# Designing a minibinder for the glycerol operon regulatory protein

The target is the glycerol operon regulatory protein from Mycobacteriaceae.

Target sequence: MLNTIDRTGRVLNLFTAEAPEWGVTAVAAALGLPKSTTFDILTSLAEIGLLQQTSGDRYRLGWRLLAISRRLMSSSCFNAHTHHTVTGLAKHLSATVTIGAWDGQGVVCIASGSASRTPPVLTEGTHLSGHASALGKLLMAQLSWAKVQERIDRYGLPALTANTVGDADGFRTQLSNVHQRGFAIEHGEAVIGHSCIAVGLYECERRMIAALSICTPSTTMRARQDEYVRIAQRTARTLLQHDASPKRQPPYCAT

Starting binder: MDGLSDDELFELAIEQHAKKMRKIERAKKNGDPEEVARAQRLAKEAQKALEEGRFREALRILEQI

Structure prediction before any mutation:
């Protein structure tokens, strides 16, 4: 990892809906960086449009991120049919149904529908826990353990509930089981009293590009897990077979 | 609090539990180990109350964190 690229990622991650605007001194303090280094990073990011300077030495996320995000989605397999399928399935099952992808650090929501207030409705771009979510367990099971360990060293395994996996050996066992059986399951690790399963979404036979999850109250999941796994797997296959949208280039298939 | 339905109490308690878990996780690096351990025990006790439908009790426990 290039040091400047790593610092850029850490800077961008500071800006949230709750803390949308930051000054140079506050960023330097939050990241443990010299003010001069921080100033250089912030001004460079503003110059390329990933940040915008709002007043004085204060910054927000920049509008170029919107253009980049739009290009990402328009070149993807995920469209209005995707959102309709997810919402329809959620209503049919009285469950929460989510499609998420790995962004290199965690799970980003692509589409979600819910028939329940708990867990809260997710919107496109919302992050989910990598280690506590079924989506994250499935997606990280595709990585080498060395890459997963590197992420654990950097981000830890923070507890979201008393059930959240808290140690690397336990997590490694979970991922090994996910890899062997071909789906992920978690019970109350992300949200108390709720369980989720997740299955892979493949653009081609060789590359998982995202994952689909079904989440219900844990009592419901204990009774209907095998049914939900089959429904999720069938939905995932049908979704890919229905993609007839015109594209300027073919869907990618990683080797 | 006194006018909230069971569903509203549950949603509030889940939100507060998640907030307190994040507070505990931040404290693990720089906080007093005894205080972190106490907070972890309280969070586990609050989770048990939530799982058993005692939402007001869970909220009172979470206020101690």
């Amino acid at each position: 990892m290039l040091n400047t690229i790593d610092r850029t990622g850490r800077v961008l991650n500071l800006f949230t809906a709750e803390a949308p605007e930051w000054g140079v001194t506050a960023v330097a303090a939050a990241l443990g960086l010299p003010k001069s280094t921080t100033f250089d990073i912030l001004t460079s990011l503003a110059e390329i449009g990933l940040l915008q300077q709002t007043s004085g030495d204060r910054y927000r996320l920049g509008w170029r991120l919107l253009a980049i995000s739009r290009r990402l989605m328009s070149s993807s397999c995920f469209n209005a049919h995707t959102h309709h399928t997810v919402t329809g399935l959620a209503k049919h099952l009285s469950a929460t149904v989510t499609i998420g992808a790995w962004d290199g650090q965690g799970v980003v929501c692509i589409a979600s529908g819910s028939a329940s207030r708990t867990p809260p409705v997710l919107t496109e771009g919302t992050h989910l826990s990598g280690h506590a979510s079924a989506l994250g367990k499935l997606l990280m099971a595709q990585l080498s353990w060395a890459k997963v360990q590197e992420r654990i060293d950097r981000y830890g395994l923070p507890a979201l509930t008393a059930n959240t996996v808290g140690d690397a050996d336990g997590f490694r066992t979970q991922l090994s089981n996910v890899h062997q059986r071909g789906f992920a399951i978690e019970h109350g690790e992300a949200v108390i009293g709720h369980s989720c399963i997740a299955v892979g979404l493949y653009e081609c036979e060789r590359r998982m590009i995202a994952a689909l999850s079904i989440c219900t109250p844990s009592t419901t999941m204990r009774a209907r897990q095998d049914e939900y796994v089959r429904i999720a797997q069938r939905t995932a296959r049908t979704l890919l077979q229905h993609d007839a949208s015109p594209k300027r280039q073919p869907p990618y298939c990683a080797t | 609090m006194d006018g909230l339905s069971d569903d509203e109490l549950f949603e509030l308690a889940i939100e507060q539990h998640a907030k307190k878990m994040r507070k505990i996780e931040r404290a693990k690096k720089n906080g007093d180990p005894e205080e972190v351990a106490r907070a972890q025990r309280l969070a586990k006790e609050a989770q048990k109350a939530l799982e058993e439908g005692r939402f007001r009790e869970a909220l009172r426990i979470l206020e101690q964190i």

All structures and binding effects described here come from computation rather than measurement.

## Mutant 1

What happens when the binder changes from E to K at position 11, in helix 1, and from Q to S at position 47, in helix 2?

Result: The mutant ranks about the same as the start, which remains the running best. K11 gives up the salt bridge to target R117. The shorter S47 still reaches target N163 and I192 but loses A162. New packing by binder F10 and H17 may offset the losses.

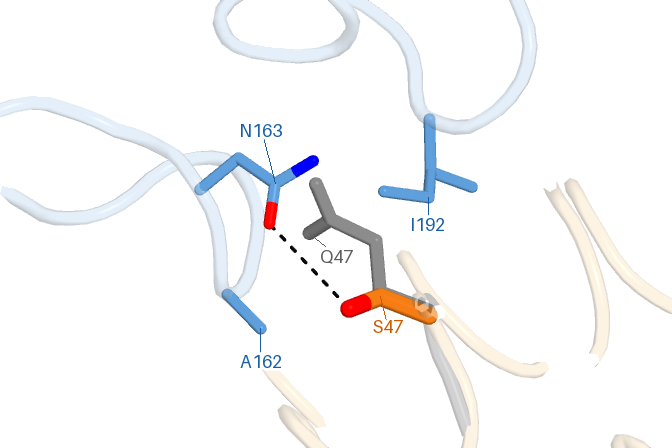
Q to S at position 47 near target A162, N163 and I192 (blue), with the old side chain (gray) overlaid on the pose of the new one (orange). Dashes in these pictures mark polar contacts in a single prediction; the discussion ignores those that don't recur across predictions.

## Mutant 2

What about H to V at position 17, in helix 1, together with Q to Y at position 47?

Result: This pair ranks far worse. In the running best, both residues touch target I192, and binder Q47 hydrogen-bonds to target N163 and the A162 backbone. The mutant cannot be placed reliably on the target, and either mutation could be responsible.

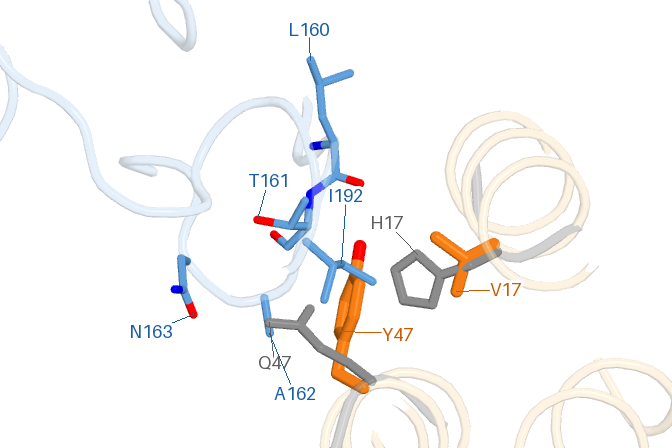
H to V at position 17 and Q to Y at position 47, overlaid on the earlier pose near target T161, A162, N163 and I192.

## Mutant 3

How does M to Q at position 21, in helix 1, fare?

Result: It is expected to reduce affinity sharply. Binder M21 lies against target A159, L160 and T161, while the mutant has no convincing bound arrangement. Glutamine is similar in length, so its polar amide is probably a poor substitute for methionine's nonpolar end.

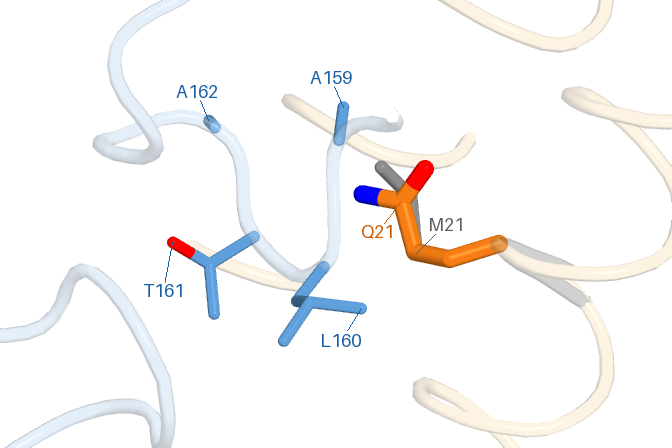
M to Q at position 21, overlaid on the earlier pose beside target A159, L160 and T161.

## Mutant 4

What follows from F to Q at position 10, in helix 1?

Result: The mutant ranks far better and becomes the running best. Binder F10 only grazes target T118, and Q10 only grazes T118 and H194. The clearer changes are nearby: binder E11 now meets target T118, and binder I14 moves from target I192 to T118 and V191. Removing the bulky ring may let the helix settle differently.

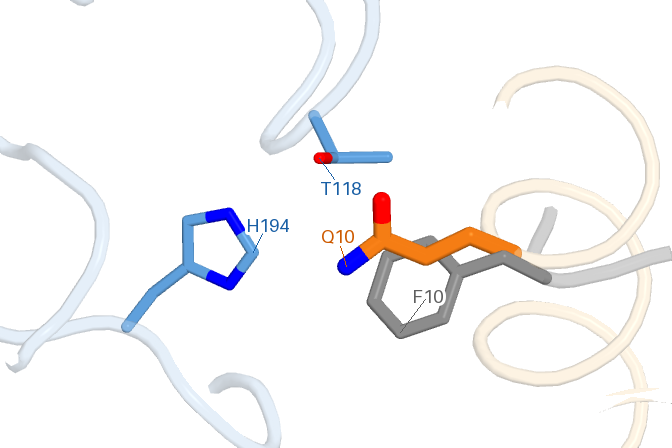
F to Q at position 10, beside target T118 and H194.

## Mutant 5

With Q10 in place, what does M to Q at position 21 do?

Result: Again it ranks far lower. Binder M21's packing on target A159 through T161 gives way to an uncertain placement, suggesting that Q10 does not relieve the need for a nonpolar contact here.

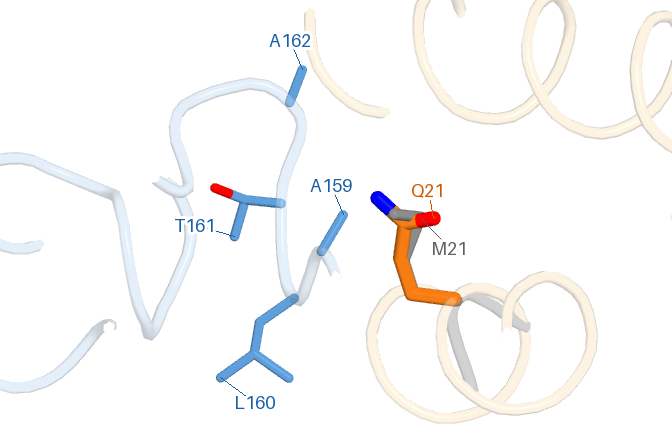
M to Q at position 21, superimposed on the earlier pose near target A159 through A162.

## Mutant 6

Where does E to L at position 51, in helix 2, rank?

Result: It ranks far below the running best. Binder E51 rests against target I192, and the mutant yields no dependable complex. Leucine would seem a natural partner for isoleucine, so this contact does not explain the drop.

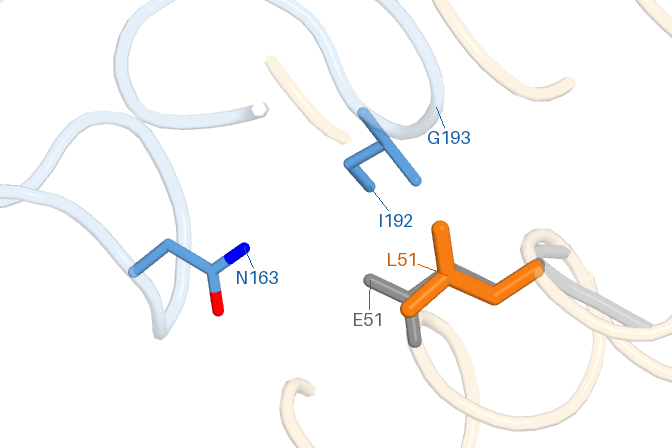
E to L at position 51, overlaid on the earlier pose near target N163, I192 and G193.

## Mutant 7

What is the effect of I to Q at position 14, in helix 1?

Result: The ranking is essentially unchanged, and I14 stays. The mutation trades packing on target T118 and V191 for a hydrogen bond to the target's I192 backbone, while binder E11 loses its T118 contact. Gain and loss may roughly cancel.

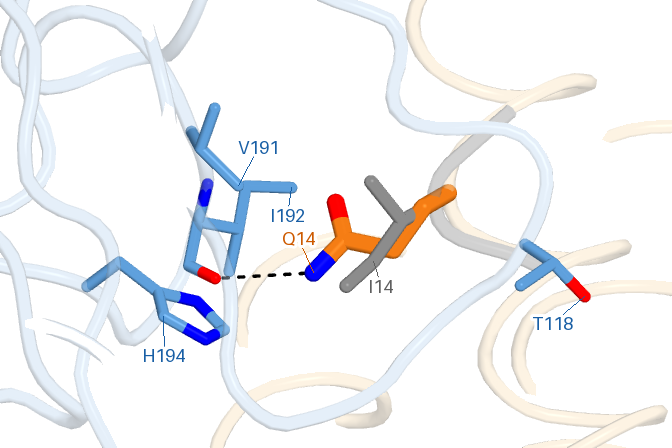
I to Q at position 14, among target T118, V191, I192 and H194.

## Mutant 8

How do L to M at position 50 and E to K at position 51, neighbours in helix 2, fare together?

Result: A large reduction in affinity is expected. Both original residues touch target I192, and the mutant's placement is unreliable. The outcome echoes the earlier replacement of binder E51, although M50 may also contribute.

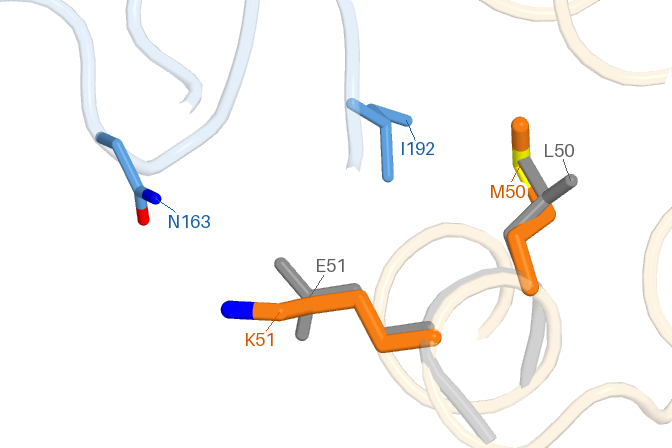
L to M at position 50 and E to K at position 51, overlaid on the earlier pose beside target N163 and I192.

## Mutant 9

What comes of E to K at position 8, in helix 1, with Q to E at position 47?

Result: The pair ranks higher, and both mutations join the running best. Binder E47 keeps the packing on target A162 and I192 and the hydrogen bond to the A162 backbone, plausibly because a carboxylate is a good acceptor. It gains target T161 and loses the bond to N163. Meanwhile, binder H17 leaves target I192, and binder K8 puts a positive charge near target R117, normally an unfavorable pairing. Neither mutation is tested alone, so the credit cannot be divided.

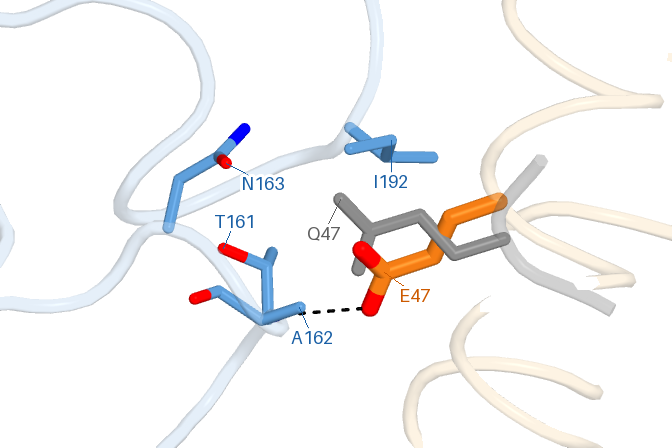
Q to E at position 47, beside target T161, A162, N163 and I192.

## Mutant 10

What does L to Y at position 50 do?

Result: It is expected to enhance affinity and is carried forward. Binder L50 touches target I192, whereas Y50 covers both I192 and G193. A flat ring may suit the backbone that glycine leaves accessible. Binder D7, H17 and K44 also gain contacts with target R117, I192 and A162, respectively, while binder E51 loses its contact with I192.

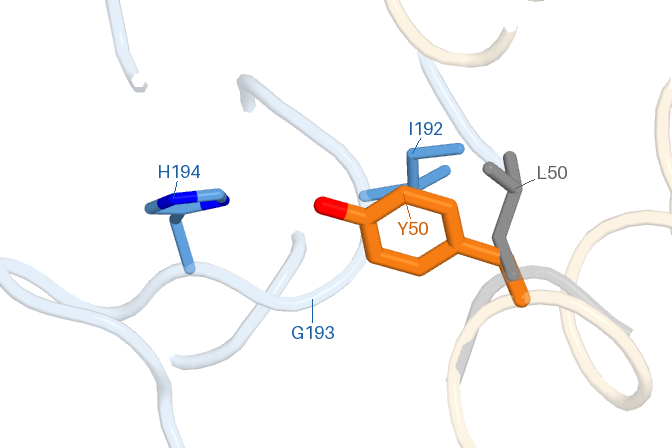
L to Y at position 50, beside target I192, G193 and H194.

## Mutant 11

How does Y to I at position 50 compare?

Result: The mutant ranks worse, so Y50 stays. Like leucine, isoleucine reaches target I192 but misses G193, supporting the idea that the ring's extra reach matters.

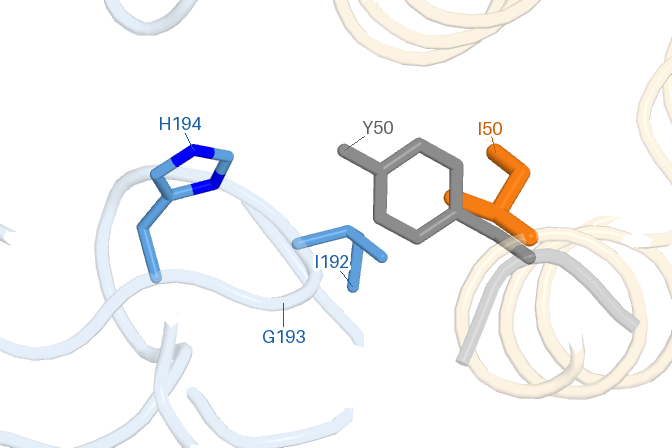
Y to I at position 50, near target I192, G193 and H194.

## Mutant 12

What if M to Q at position 21 accompanies Y to F at position 50?

Result: Together they rank far worse. Binder F50 preserves the contacts with target I192 and G193. Binder Q21 touches target A159 and L160 and hydrogen-bonds to the A159 backbone, but loses T161. Given its earlier results alone, Q21 is the likelier cause despite that new bond, though the effect of F50 remains unknown.

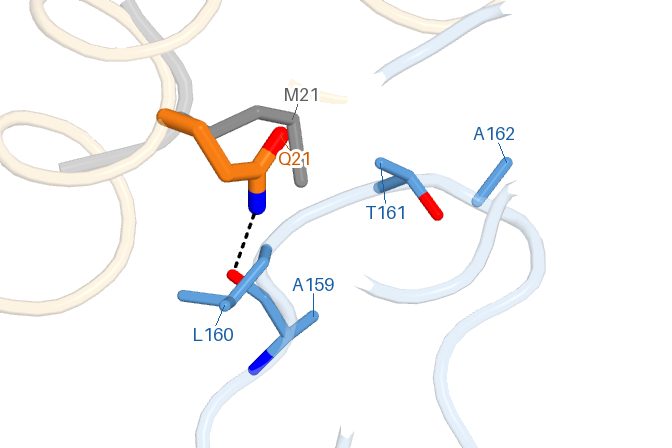
M to Q at position 21, beside target A159, L160, T161 and A162.

## Mutant 13

Where does A to F at position 43, in helix 2, leave the design?

Result: It ranks lower than the running best. Neither side chain makes a lasting contact with the target, but neighbouring binder K44 loses target A162. The added bulk may disturb the interface indirectly.

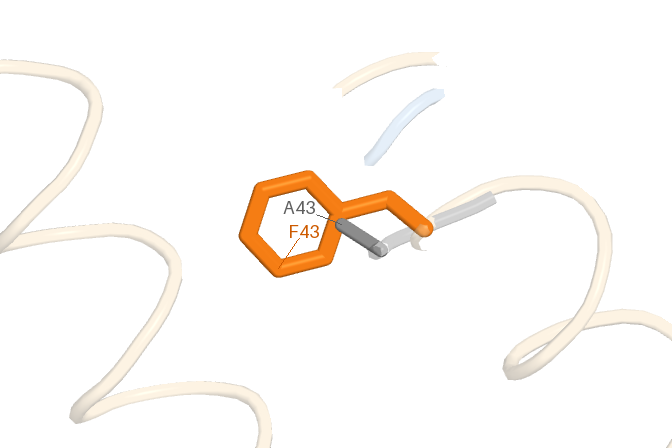
A to F at position 43 of the binder, with no target residue close enough to draw.

## Mutant 14

What happens with E to L at position 25, in helix 1?

Result: Affinity is expected to fall steeply. Binder E25 lies against target P158 and A159 and hydrogen-bonds to the A159 backbone. L25 keeps only the P158 contact. Its side chain cannot form hydrogen bonds, which probably costs the binder an anchor on this loop.

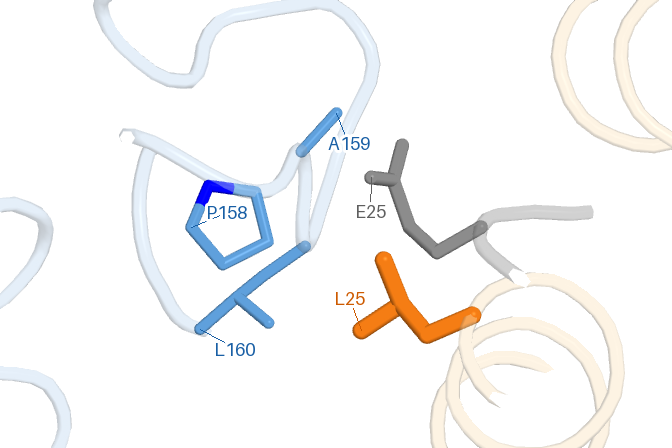
E to L at position 25, beside target P158, A159 and L160.

## Mutant 15

How does the design respond to A to W at position 13, in helix 1?

Result: It ranks worse. Binder A13 just brushes target I192, and W13 finds no steady partner. The salt bridge from binder E11 to target R117 disappears, along with packing by binder D7 on R117 and binder I14 on target T118. The large ring may displace this end of the helix.

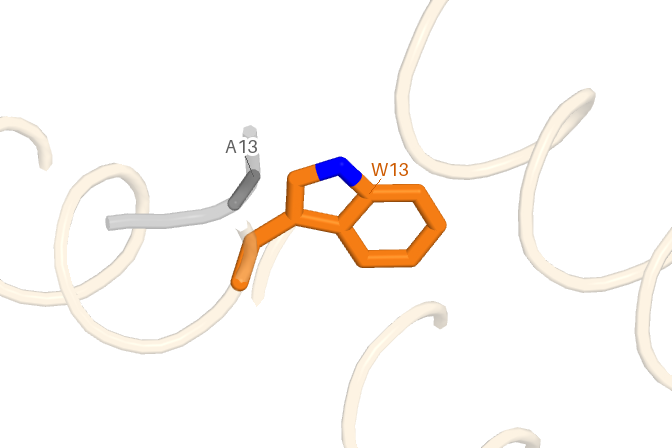
A to W at position 13 of the binder, with no target residue near enough to show.

## Mutant 16

What is the outcome of H to I at position 17?

Result: The mutant ranks far lower. Binder H17 touches both target T161 and I192, whereas isoleucine gives no trustworthy placement. A nonpolar side chain branched near the backbone may fit poorly here, which would also agree with the valine in mutant 2.

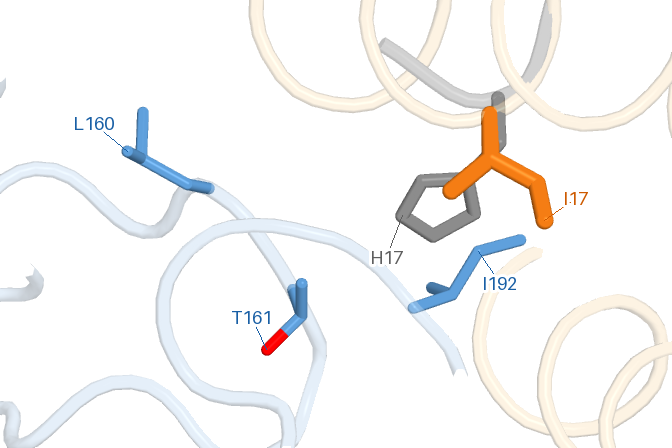
H to I at position 17, overlaid on the earlier pose near target L160, T161 and I192.

## Mutant 17

What about H to D at position 17?

Result: This ranks worse, and H17 stays. Binder D17 keeps target I192 but loses T161. Binder E47 also loses target T161 and A162, including the backbone hydrogen bond, and bonds to N163 instead. Aspartate may be too short to span both target loops, and its charge may push E47 away.

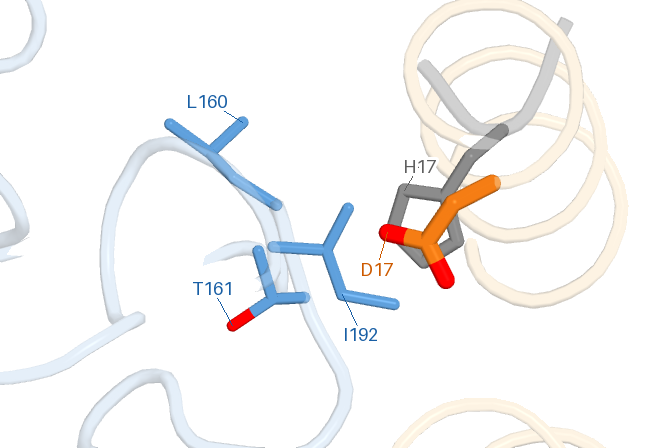
H to D at position 17, beside target L160, T161 and I192.

## What this target wants from a binder

The best design overall is mutant 10, which ranks far better than the start and has a confidently predicted interface. It carries E to K at position 8, F to Q at position 10, Q to E at position 47 and L to Y at position 50.

Final binder: MDGLSDDKLQELAIEQHAKKMRKIERAKKNGDPEEVARAQRLAKEAEKAYEEGRFREALRILEQI

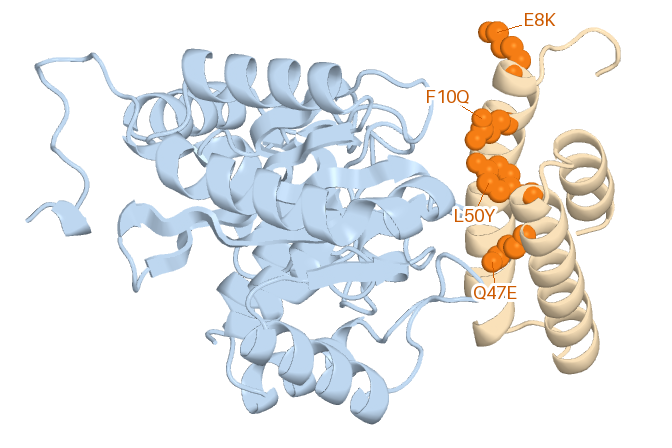
The whole final complex, with the target in pale blue, the binder in pale orange and the side chains that differ from the start as orange spheres.

The predictions favor two helices that engage three target loops. Along target P158 to N163, they favor nonpolar methionine at binder position 21 and side chains that hydrogen-bond to the backbone at positions 25 and 47. Glutamate fills both of those roles, although E47 is assessed only alongside K8.

Around target I192 and G193, they favor histidine at binder position 17, bridging to target T161, and tyrosine over leucine or isoleucine at position 50. Near target R117 and T118, they strongly favor glutamine over phenylalanine at binder position 10. Binder D7, E11 and I14 add contacts there, though position 14 also accepts glutamine, and position 11 tolerates lysine when paired with S47.

The predictions also favor keeping binder E51, for reasons its contacts leave unclear. In the binder, they argue against glutamine at position 21, leucine at 25, isoleucine or aspartate at 17, and bulky rings in place of the alanines at 13 and 43.